Scientist: The target is a DUF3887 domain-containing protein from Flavobacterium, and the binder is a 90-residue minibinder. Here are the sequences.
Target: MKKIIFLICIGFVFSCAESKYPEQEKAVREQMKKMDGAAAYADKVQIEIIEIPAKKVYGILSQKAVYMMKTMASCISPECKYEMHRYTEKKLAYDKLMADSGKKVYYQAHVMLLEEKDTVVSSYMFLDDADTFIDFTPKLHP
Starting binder: NDLDDMFKKFKKLVKKNGGSEIDIKIYKFLLEALKMLIEELERLKKEKKEAKKKGKSVKSIAKSLFNTELQINEVEDQLNDLVESVKKKQ

Structure prediction before any mutation:
């Protein structure tokens, strides 16, 4: 392992340089390990992180809530009414956070799970300025 | 047993805070969904292990595993939000 990493680093110096966002990448990799199946099943996890205004993150999450409300518009069950109300509250909360964000900078992590050089999963995660995931629920039980 | 404990705790919370039978019905529905997703995750783990032993591609199984993990996360978020909404009724 050590020899293989050393040879690769010599051949691709920019590939072996420190990540531009090492603390954020560490947080994402640690979270992926906590997901029971995700990291254990991917041959390679590739993570690309960019800075993104907090205002834009909350705008994206507000629009996600609107999209979810639209997918439930025709459903009348109590379960659907609960979900409609829940996404309505999320939209309102994210709109307030968007308005209150000022010039804060957050992070967008593009997470790719690779199997045999093919990308099998492409997903986005957001981190705040304390490297805490946004709109990502921790496990609810011991 | 863990899901049963969660359900018992939630029923006590509803009684304490003045929640309704609708809250209990929704919570039970979400727990059943969570149970089904956890069972599917375990089935896919076994399927991936068997496919690797046979030298078969695991691309589709890996995608299903990740999507199942995301669905579990969403159901856990739904459960947490319901618990918090009942807590606020006191």
């Amino acid at each position: 392992m050590k020899k293989i990493i050393f040879l690769i680093c010599i051949g691709f110096v920019f590939s072996c340089a420190e990540s531009k966002y090492p603390e954020q990448e560490k947080a994402v990799r640690e979270q992926m390990k906590k997901m029971d199946g995700a990291a254990a099943y991917a041959d390679k996890v590739q993570i690309e992180i960019i800075e993104i205004p907090a205002k834009k993150v909350y705008g994206i999450l507000s629009q996600k809530a609107v999209y979810m409300m639209k997918t439930m518009a025709s459903c009348i069950s109590p379960e659907c009414k609960y979900e409609m109300h829940r996404y309505t509250e999320k939209k309102l909360a994210y709109d307030k956070l968007m308005a209150d964000s000022g010039k804060k900078v957050y992070y967008q992590a593009h997470v790719m799970l690779l199997e045999e050089k093919d990308t099998v999963v492409s997903s986005y995660m957001f981190l705040d300025d304390a490297d805490t995931f946004i709109d990502f629920t921790p496990k609810l039980h011991p | 047993n863990d899901l049963d404990d969660m359900f018992k705790k939630f029923k006590k919370l509803v009684k304490k805070n003045g929640g309704s039978e609708i809250d209990i019905k929704i919570y039970k529905f979400l727990l059943e969904a969570l149970k089904m997703l956890i069972e599917e995750l375990e089935r896919l783990k076994k399927e991936k292990k068997e496919a690797k032993k046979k030298g078969k591609s695991v691309k589709s199984i890996a995608k299903s595993l990740f999507n199942t993990e995301l669905q579990i996360n969403e159901v856990e978020d739904q459960l947490n939000d319901l618990v918090e909404s009942v807590k606020k009724k006191q």
How does the starting design sit?

Colleague: On its second and third helices. No binding measurement stands behind any of this: the structures and the outcomes are all computed predictions. In the model, helix 3 does most of the work. Its Phe66 lies among the target's Met32, Ala38, Leu113, Val121 and Ser123, a largely greasy patch, and Ala62 sits against the target's Glu115. Further along, Glu74, Asp77 and Asp81 pair with the target's Arg86, and Leu82 rests on its Tyr82. Helix 2 adds Ile26 against Pro78 and Tyr82, Phe29 against Glu79, and Lys48 against Tyr41.

Scientist: The first mutant carries two changes, Ile22 to Leu and Ala62 to Trp. Ile22, on helix 2, only grazes the target's Pro78, while Ala62 rests on Glu115. Does the pair give this binder better affinity for the target than the template has?

Colleague: No, much poorer predicted affinity, so the template stays. The model doesn't settle on a reliable arrangement, so there are no new contacts to read. Trp is far bulkier than Ala and may not fit there, but the two changes came together and neither can be blamed alone.

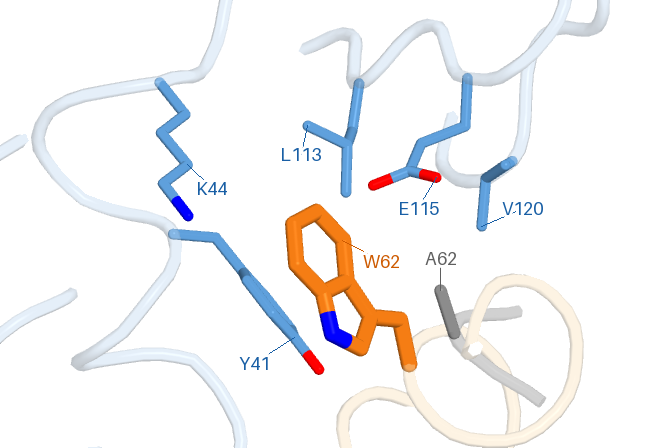
Ala62 to Trp, with the old side chain in gray, the new one in orange and the target's Tyr41, Lys44, Leu113, Glu115 and Val120 in blue. These views use one predicted model apiece and draw its polar contacts as dashes; the text counts only contacts that most of the models share.

Scientist: Next, Met6 to Arg with Lys48 to Tyr. Met6, on helix 1, has only marginal contact with the target's Leu140 and His141, and Lys48 lies against Tyr41. How does this mutant fare against the target compared with the template?

Colleague: It fares better by prediction, and it becomes the template. Tyr48 still lies against the target's Tyr41, and now hydrogen-bonds to that residue's backbone and to Glu115. Arg6 finds no lasting partner. Nearby, Lys49 now touches Tyr41 and Leu65 touches Ala38, while Asp77 loses its salt bridge with Arg86. An aromatic side chain with a polar group plausibly suits Tyr41 beside Glu115, though the pair was never split.

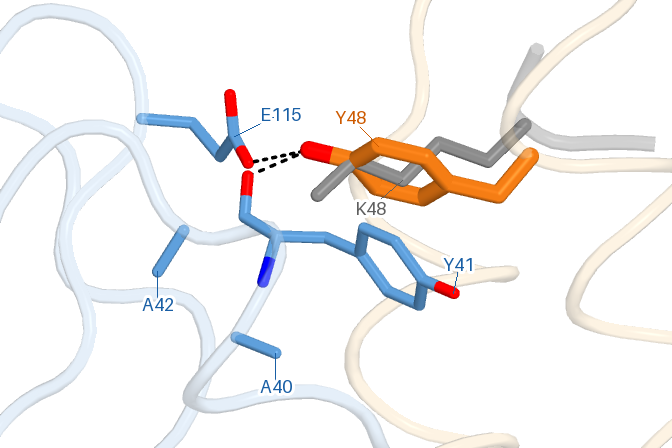
Lys48 to Tyr, with the target's Ala40, Tyr41, Ala42 and Glu115.

Scientist: Now Ile26 to Leu and Glu74 to Val. Ile26 touches Pro78, Glu79 and Tyr82. Glu74, on helix 3, has a salt bridge with the target's Arg86 and a hydrogen bond to Tyr87, but also sits near Glu83, which has the same charge. Does this improve binding to the target?

Colleague: No, the prediction is that it makes binding worse, and the template is kept. Leu26 keeps Glu79 and Tyr82 but loses Pro78, and Val74 has no lasting contact at all. Val carries no charge to offer Arg86, which probably matters, but the loss at position 26 may contribute too.

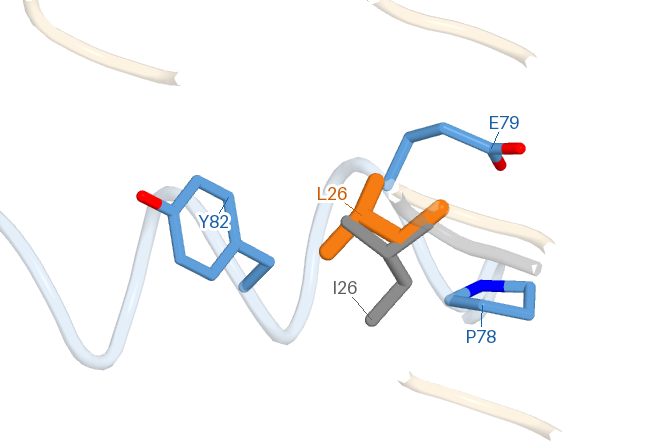
Ile26 to Leu, with the target's Pro78, Glu79 and Tyr82.

Scientist: Then Lys49 to Glu with Phe66 to Ile. Lys49 lies against the target's Tyr41, and Phe66 against Met35, Val121 and Ser123. Should this combination be avoided?

Colleague: Yes, predicted binding drops sharply, and the template is unchanged. Again the model gives no dependable placement, so the new contacts can't be described. Ile lacks Phe's aromatic ring, and Glu puts a negative charge in a region where the target already has Asp43 and Glu115. Either could hurt, and this mutant can't say which.

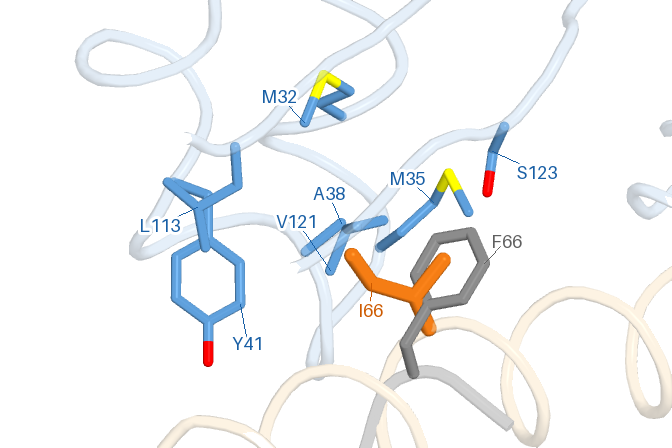
Phe66 to Ile, with the target's Met32, Met35, Ala38, Tyr41, Leu113, Val121 and Ser123.

Scientist: Position 62 again, this time Ala62 to Leu alone. In the template, Ala62 touches only Val120. Does Leu there give better affinity than the template has?

Colleague: Yes, better predicted affinity, and this mutant is the new template. Leu62 reaches Ala38, Tyr41 and Ala42 as well as Val120. Lys59 also picks up Glu115 and Glu116. There are costs: Tyr48 loses its hydrogen bond to Glu115, and Phe66 its contact with Met35. The likely gain is a larger greasy side chain meeting a mostly greasy surface.

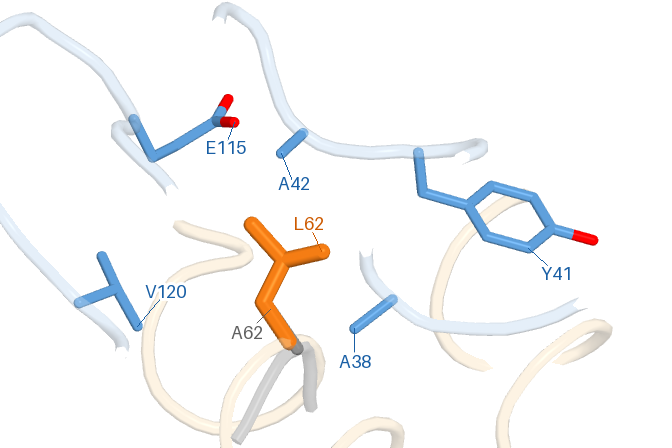
Ala62 to Leu, with the target's Ala38, Tyr41, Ala42, Glu115 and Val120.

Scientist: Now Phe66 to Leu and Gln78 to Tyr. Phe66 touches Ala38, Val121 and Ser123. Gln78 hydrogen-bonds to Tyr82 through its own backbone and to Glu83, and lies against Glu83 and Arg86. How does the double mutant fare?

Colleague: Far worse than the template, according to the prediction, so it isn't carried forward. No trustworthy arrangement emerges here either. Leu is greasy but not aromatic, and Tyr is bulkier than Gln. Both are candidates for the loss, and they can't be separated.

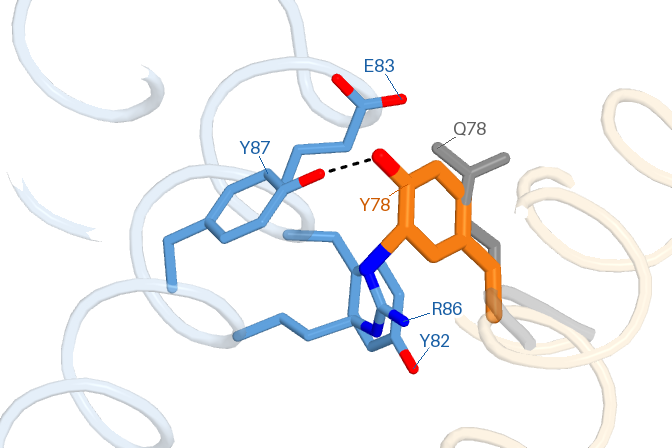
Gln78 to Tyr, with the target's Tyr82, Glu83, Arg86 and Tyr87.

Scientist: A single change: Asp77 to Ala. In this template, Asp77 sits close to the target's Asp135, like charge near like charge. Does removing it improve binding?

Colleague: No, it's predicted to be roughly neutral, and the template stays. Ala77 has only slight contact with Arg86, and elsewhere Lys52 loses a salt bridge with Asp43. Relief from the repulsion may be offset by that loss.

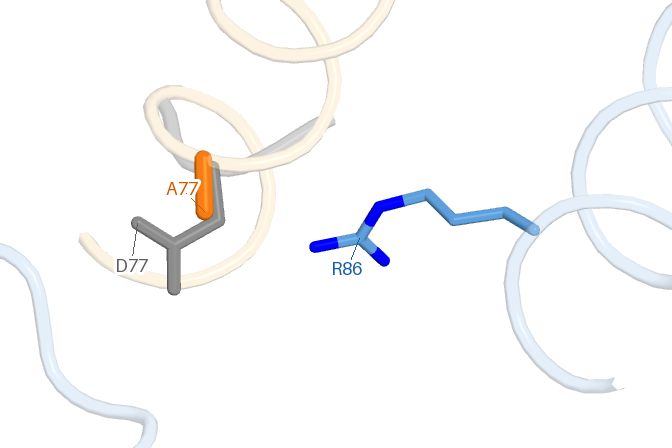
Asp77 to Ala, with the target's Arg86.

Scientist: Phe29 to Tyr, on helix 2. Phe29 lies against the target's Glu79. Should this be avoided?

Colleague: Not necessarily; the prediction is neutral, and the template doesn't move. Tyr29 makes the same contact with Glu79. Both side chains are aromatic and similar in size, which fits the lack of effect.

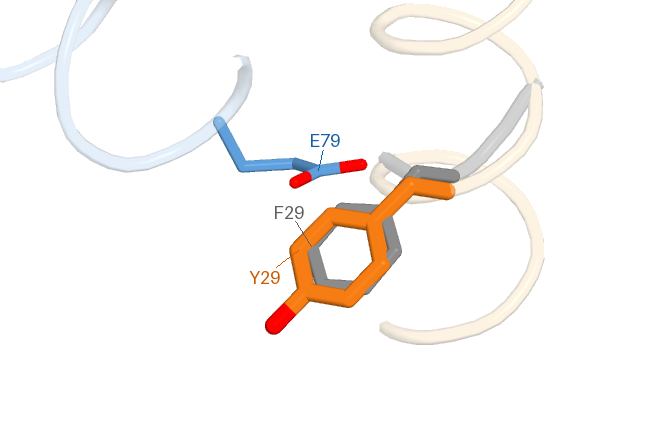
Phe29 to Tyr, with the target's Glu79.

Scientist: Back to position 48, with Tyr48 to His and Leu70 to Val together. Tyr48 lies against Tyr41 and hydrogen-bonds to its backbone. Leu70, on helix 3, just brushes Met35. Is the affinity better than the template's?

Colleague: Yes, better predicted affinity, and the pair enters the template. His48 stays against Tyr41, though the hydrogen bond isn't seen in this model. Val70 now touches Phe136 and Pro138. That new greasy contact is a reasonable explanation, but the credit is shared, since neither change was tried alone.

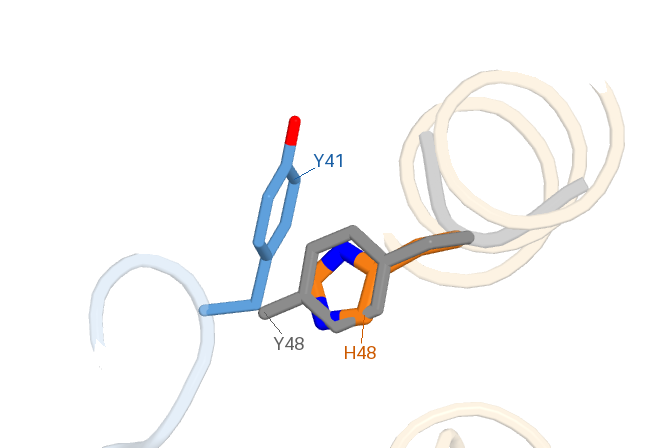
Tyr48 to His, with the target's Tyr41.

Scientist: Leu65 to Glu. Leu65 lies against the target's Ala38 and Tyr41. How does this mutant compare with the template?

Colleague: It fares worse in the prediction, so Leu65 remains. Glu65 keeps Ala38 but loses Tyr41. Lys52 loses its salt bridges with Asp43 and Glu115, while Glu69 gains a hydrogen bond to the backbone of Gly37. A charged side chain is probably a poor replacement for a greasy one against Ala38 and Tyr41.

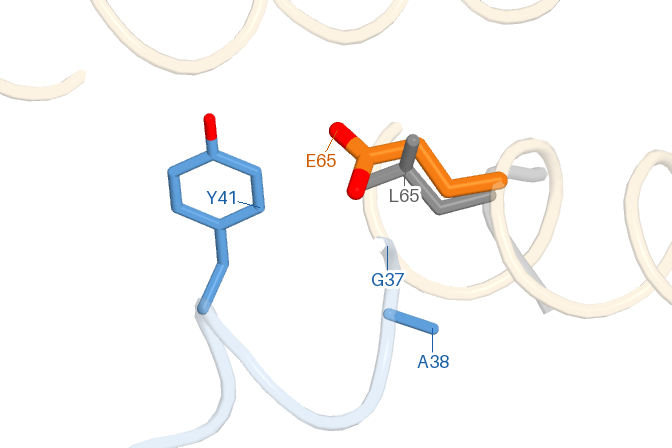
Leu65 to Glu, with the target's Gly37, Ala38 and Tyr41.

Scientist: Phe29 to Tyr again, now on the newer template. Phe29 still touches Glu79. Does it improve binding this time?

Colleague: No, it's again predicted to be roughly neutral, and the template stays. Tyr29 touches Glu79 just as Phe29 does, so the added polar group seems to find nothing useful in either background.

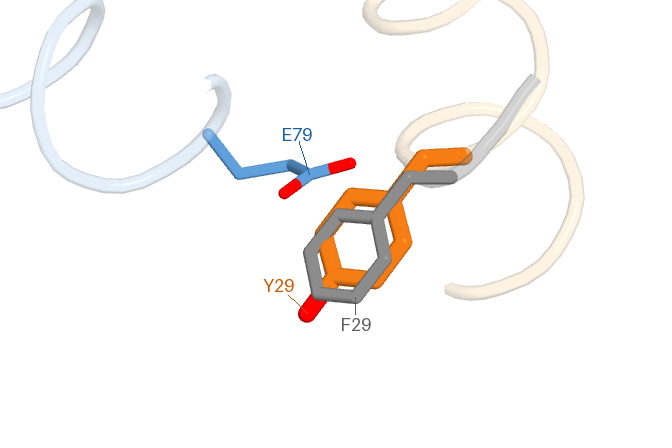
Phe29 to Tyr on the newer template, with the target's Glu79.

Scientist: Gln78 to Ser, by itself. Gln78 has its backbone hydrogen bond to Tyr82, a hydrogen bond to Glu83, and contact with Glu83 and Arg86. Should it be left alone?

Colleague: No, the change boosts predicted binding, and Ser78 joins the template. The backbone hydrogen bond to Tyr82 survives, and Ser78 hydrogen-bonds to both Glu83 and Arg86. Elsewhere, Leu62 now reaches Leu113. A small polar side chain seems enough to satisfy these charged neighbors.

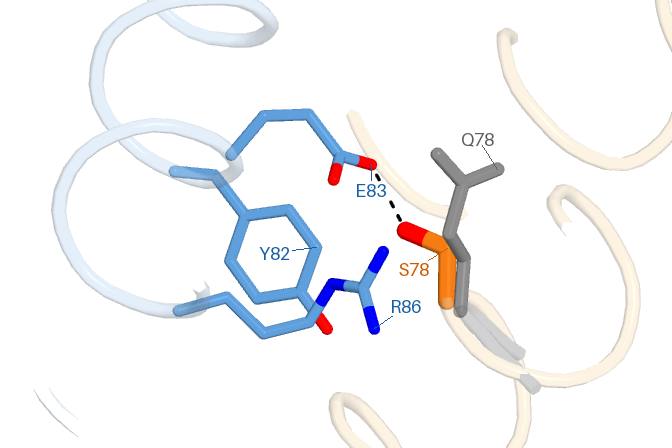
Gln78 to Ser, with the target's Tyr82, Glu83 and Arg86.

Scientist: Leu82 to Glu, near the end of helix 3. Leu82 lies against the target's Tyr82 and also hydrogen-bonds to it through its backbone. Does Glu give better affinity?

Colleague: No, much poorer predicted affinity, and the template keeps Leu82. Glu82 still touches Tyr82, but the backbone hydrogen bond is gone, and Ile26 loses Pro78. A charge is likely unwelcome where a greasy side chain met an aromatic ring.

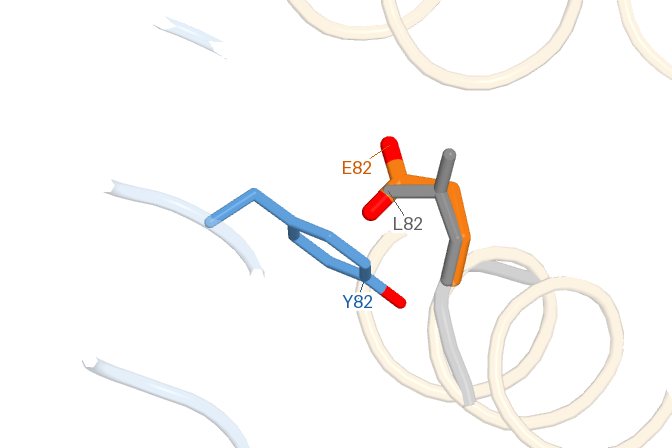
Leu82 to Glu, with the target's Tyr82.

Scientist: And Leu82 to Asn, which is polar but uncharged? The old contacts are the same. How does it fare?

Colleague: Worse than the template by prediction, though the drop is smaller than with Glu. It isn't kept. The contact changes are the same: Tyr82 is still touched, the backbone hydrogen bond is lost, and Ile26 leaves Pro78. So polarity alone seems to cost something here, and charge perhaps more.

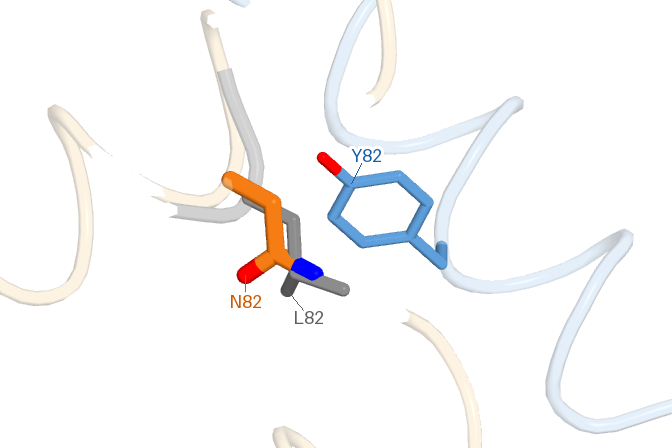
Leu82 to Asn, with the target's Tyr82.

Scientist: Leu30 to Phe, on helix 2. Leu30 makes only slight contact with the target's Tyr82 and Glu83. Does the larger side chain improve binding?

Colleague: No, the prediction is roughly neutral, and the template stands. Phe30 does settle firmly against Tyr82 and Glu83, yet no benefit follows. The contacts don't explain why.

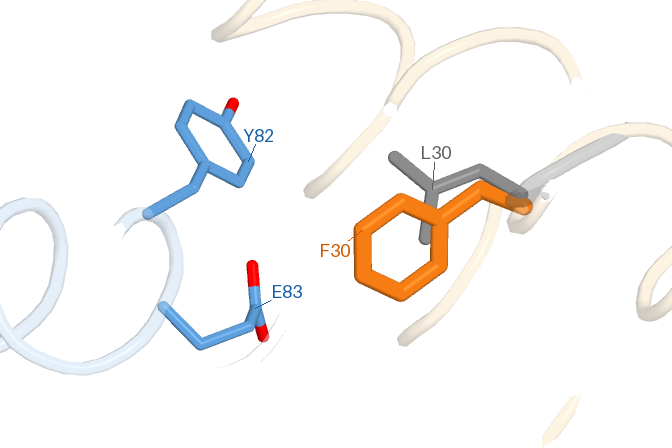
Leu30 to Phe, with the target's Tyr82 and Glu83.

Scientist: Phe29 to Tyr once more, now with Phe66 to His. Phe29 touches Glu79, and Phe66 touches Ala38, Val121 and Ser123. Should this pair be avoided?

Colleague: Not necessarily; it's predicted neutral, so the template is unchanged. Tyr29 keeps Glu79. His66 keeps only Val121, while Asp77 gains Thr137. His is aromatic, as Phe is, which may be why it's tolerated despite the lost contacts.

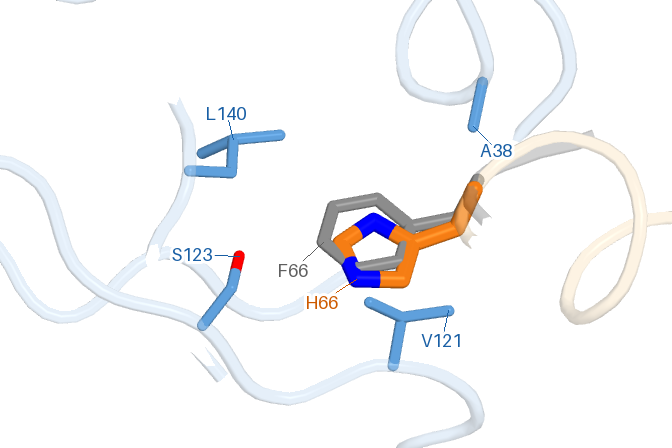
Phe66 to His, with the target's Ala38, Val121, Ser123 and Leu140.

Scientist: Glu69 to Ala. Glu69 lies against Met35 and Gly37 and hydrogen-bonds to the backbone of Ala38. Is the affinity better than the template's?

Colleague: No, about equal predicted affinity, and Glu69 stays in the template. Ala69 only skims Gly37, and the hydrogen bond is lost. But Phe66 and Val70 both move onto Phe136, with Phe66 giving up Ala38. Those greasy contacts may make up for the missing polar one.

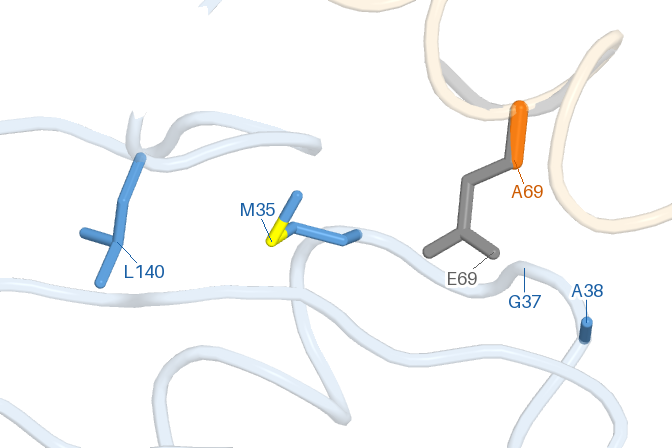
Glu69 to Ala, with the target's Met35, Gly37, Ala38 and Leu140.

Scientist: Leu30 to Phe together with Asp77 to Ala. Leu30 has slight contact with Tyr82 and Glu83, and Asp77 little with Arg86. How does the double mutant fare?

Colleague: About equally with the template, by prediction, so it isn't adopted. Phe30 lies against Tyr82 and Glu83, and Ala77 touches Thr137. Lys25 gains a salt bridge with Glu79, but Asp81 loses one with Lys90. One charge pair traded for another may explain the balance.

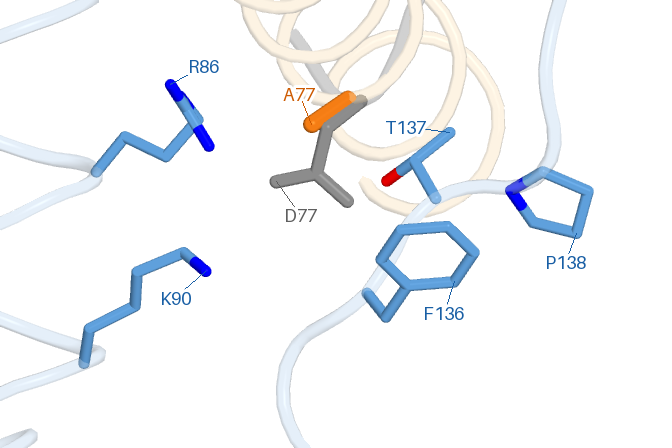
Asp77 to Ala, with the target's Arg86, Lys90, Phe136, Thr137 and Pro138.

Scientist: So which design stands as the overall best?

Colleague: The template with Gln78 to Ser. Against the starting design it carries Met6 to Arg, Lys48 to His, Ala62 to Leu, Leu70 to Val and Gln78 to Ser, and its predicted binding is far better.
Final binder: NDLDDRFKKFKKLVKKNGGSEIDIKIYKFLLEALKMLIEELERLKKEHKEAKKKGKSVKSILKSLFNTEVQINEVEDSLNDLVESVKKKQ

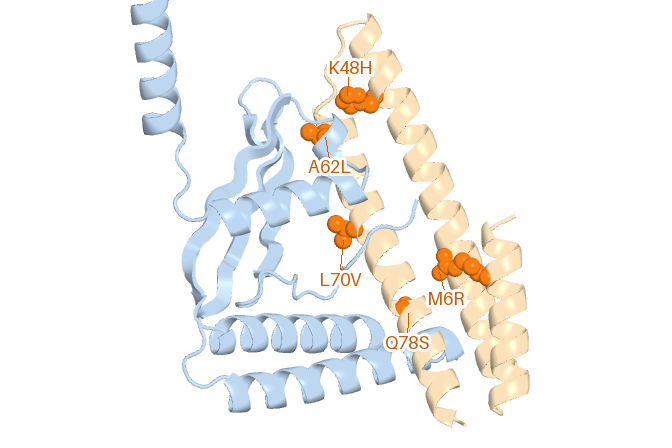
The whole final complex, with the target in pale blue, the binder in pale orange and the side chains that differ from the start as orange spheres.

Scientist: What does this target want from a binder, then?

Colleague: The predictions favor a greasy center on helix 3. Leu at 62 and 65 suits the surface around Ala38 and Tyr41, and Leu at 82 suits the target's Tyr82. Avoid Glu at 65, and Glu or Asn at 82. Trp at 62 also looks risky, though it was only tried alongside another change.

Position 66 seems to want an aromatic ring. Ile and Leu each appeared in a much weaker pair, while His appeared in a neutral one, so that lesson stays tentative. At 78, small and polar is favored: Ser beats Gln, and Tyr appeared only in a failing pair. At 48, Tyr and then His came with gains, each alongside a second change, so an aromatic side chain with some polarity against Tyr41 is a fair guess.

Around that center, charges should be complementary. Lys45, Lys52 and Lys59 face the target's acidic Asp36, Asp43, Glu115 and Asp118, while Asp81 faces Arg86 and Lys90. None of those four was varied, so their value is inferred from contacts alone. Keeping Ile26 and Glu74 is sensible, since changing both together hurt. Positions 29, 30, 69 and 77 tolerate the swaps tried, which makes them poor places to look for large gains with similar changes.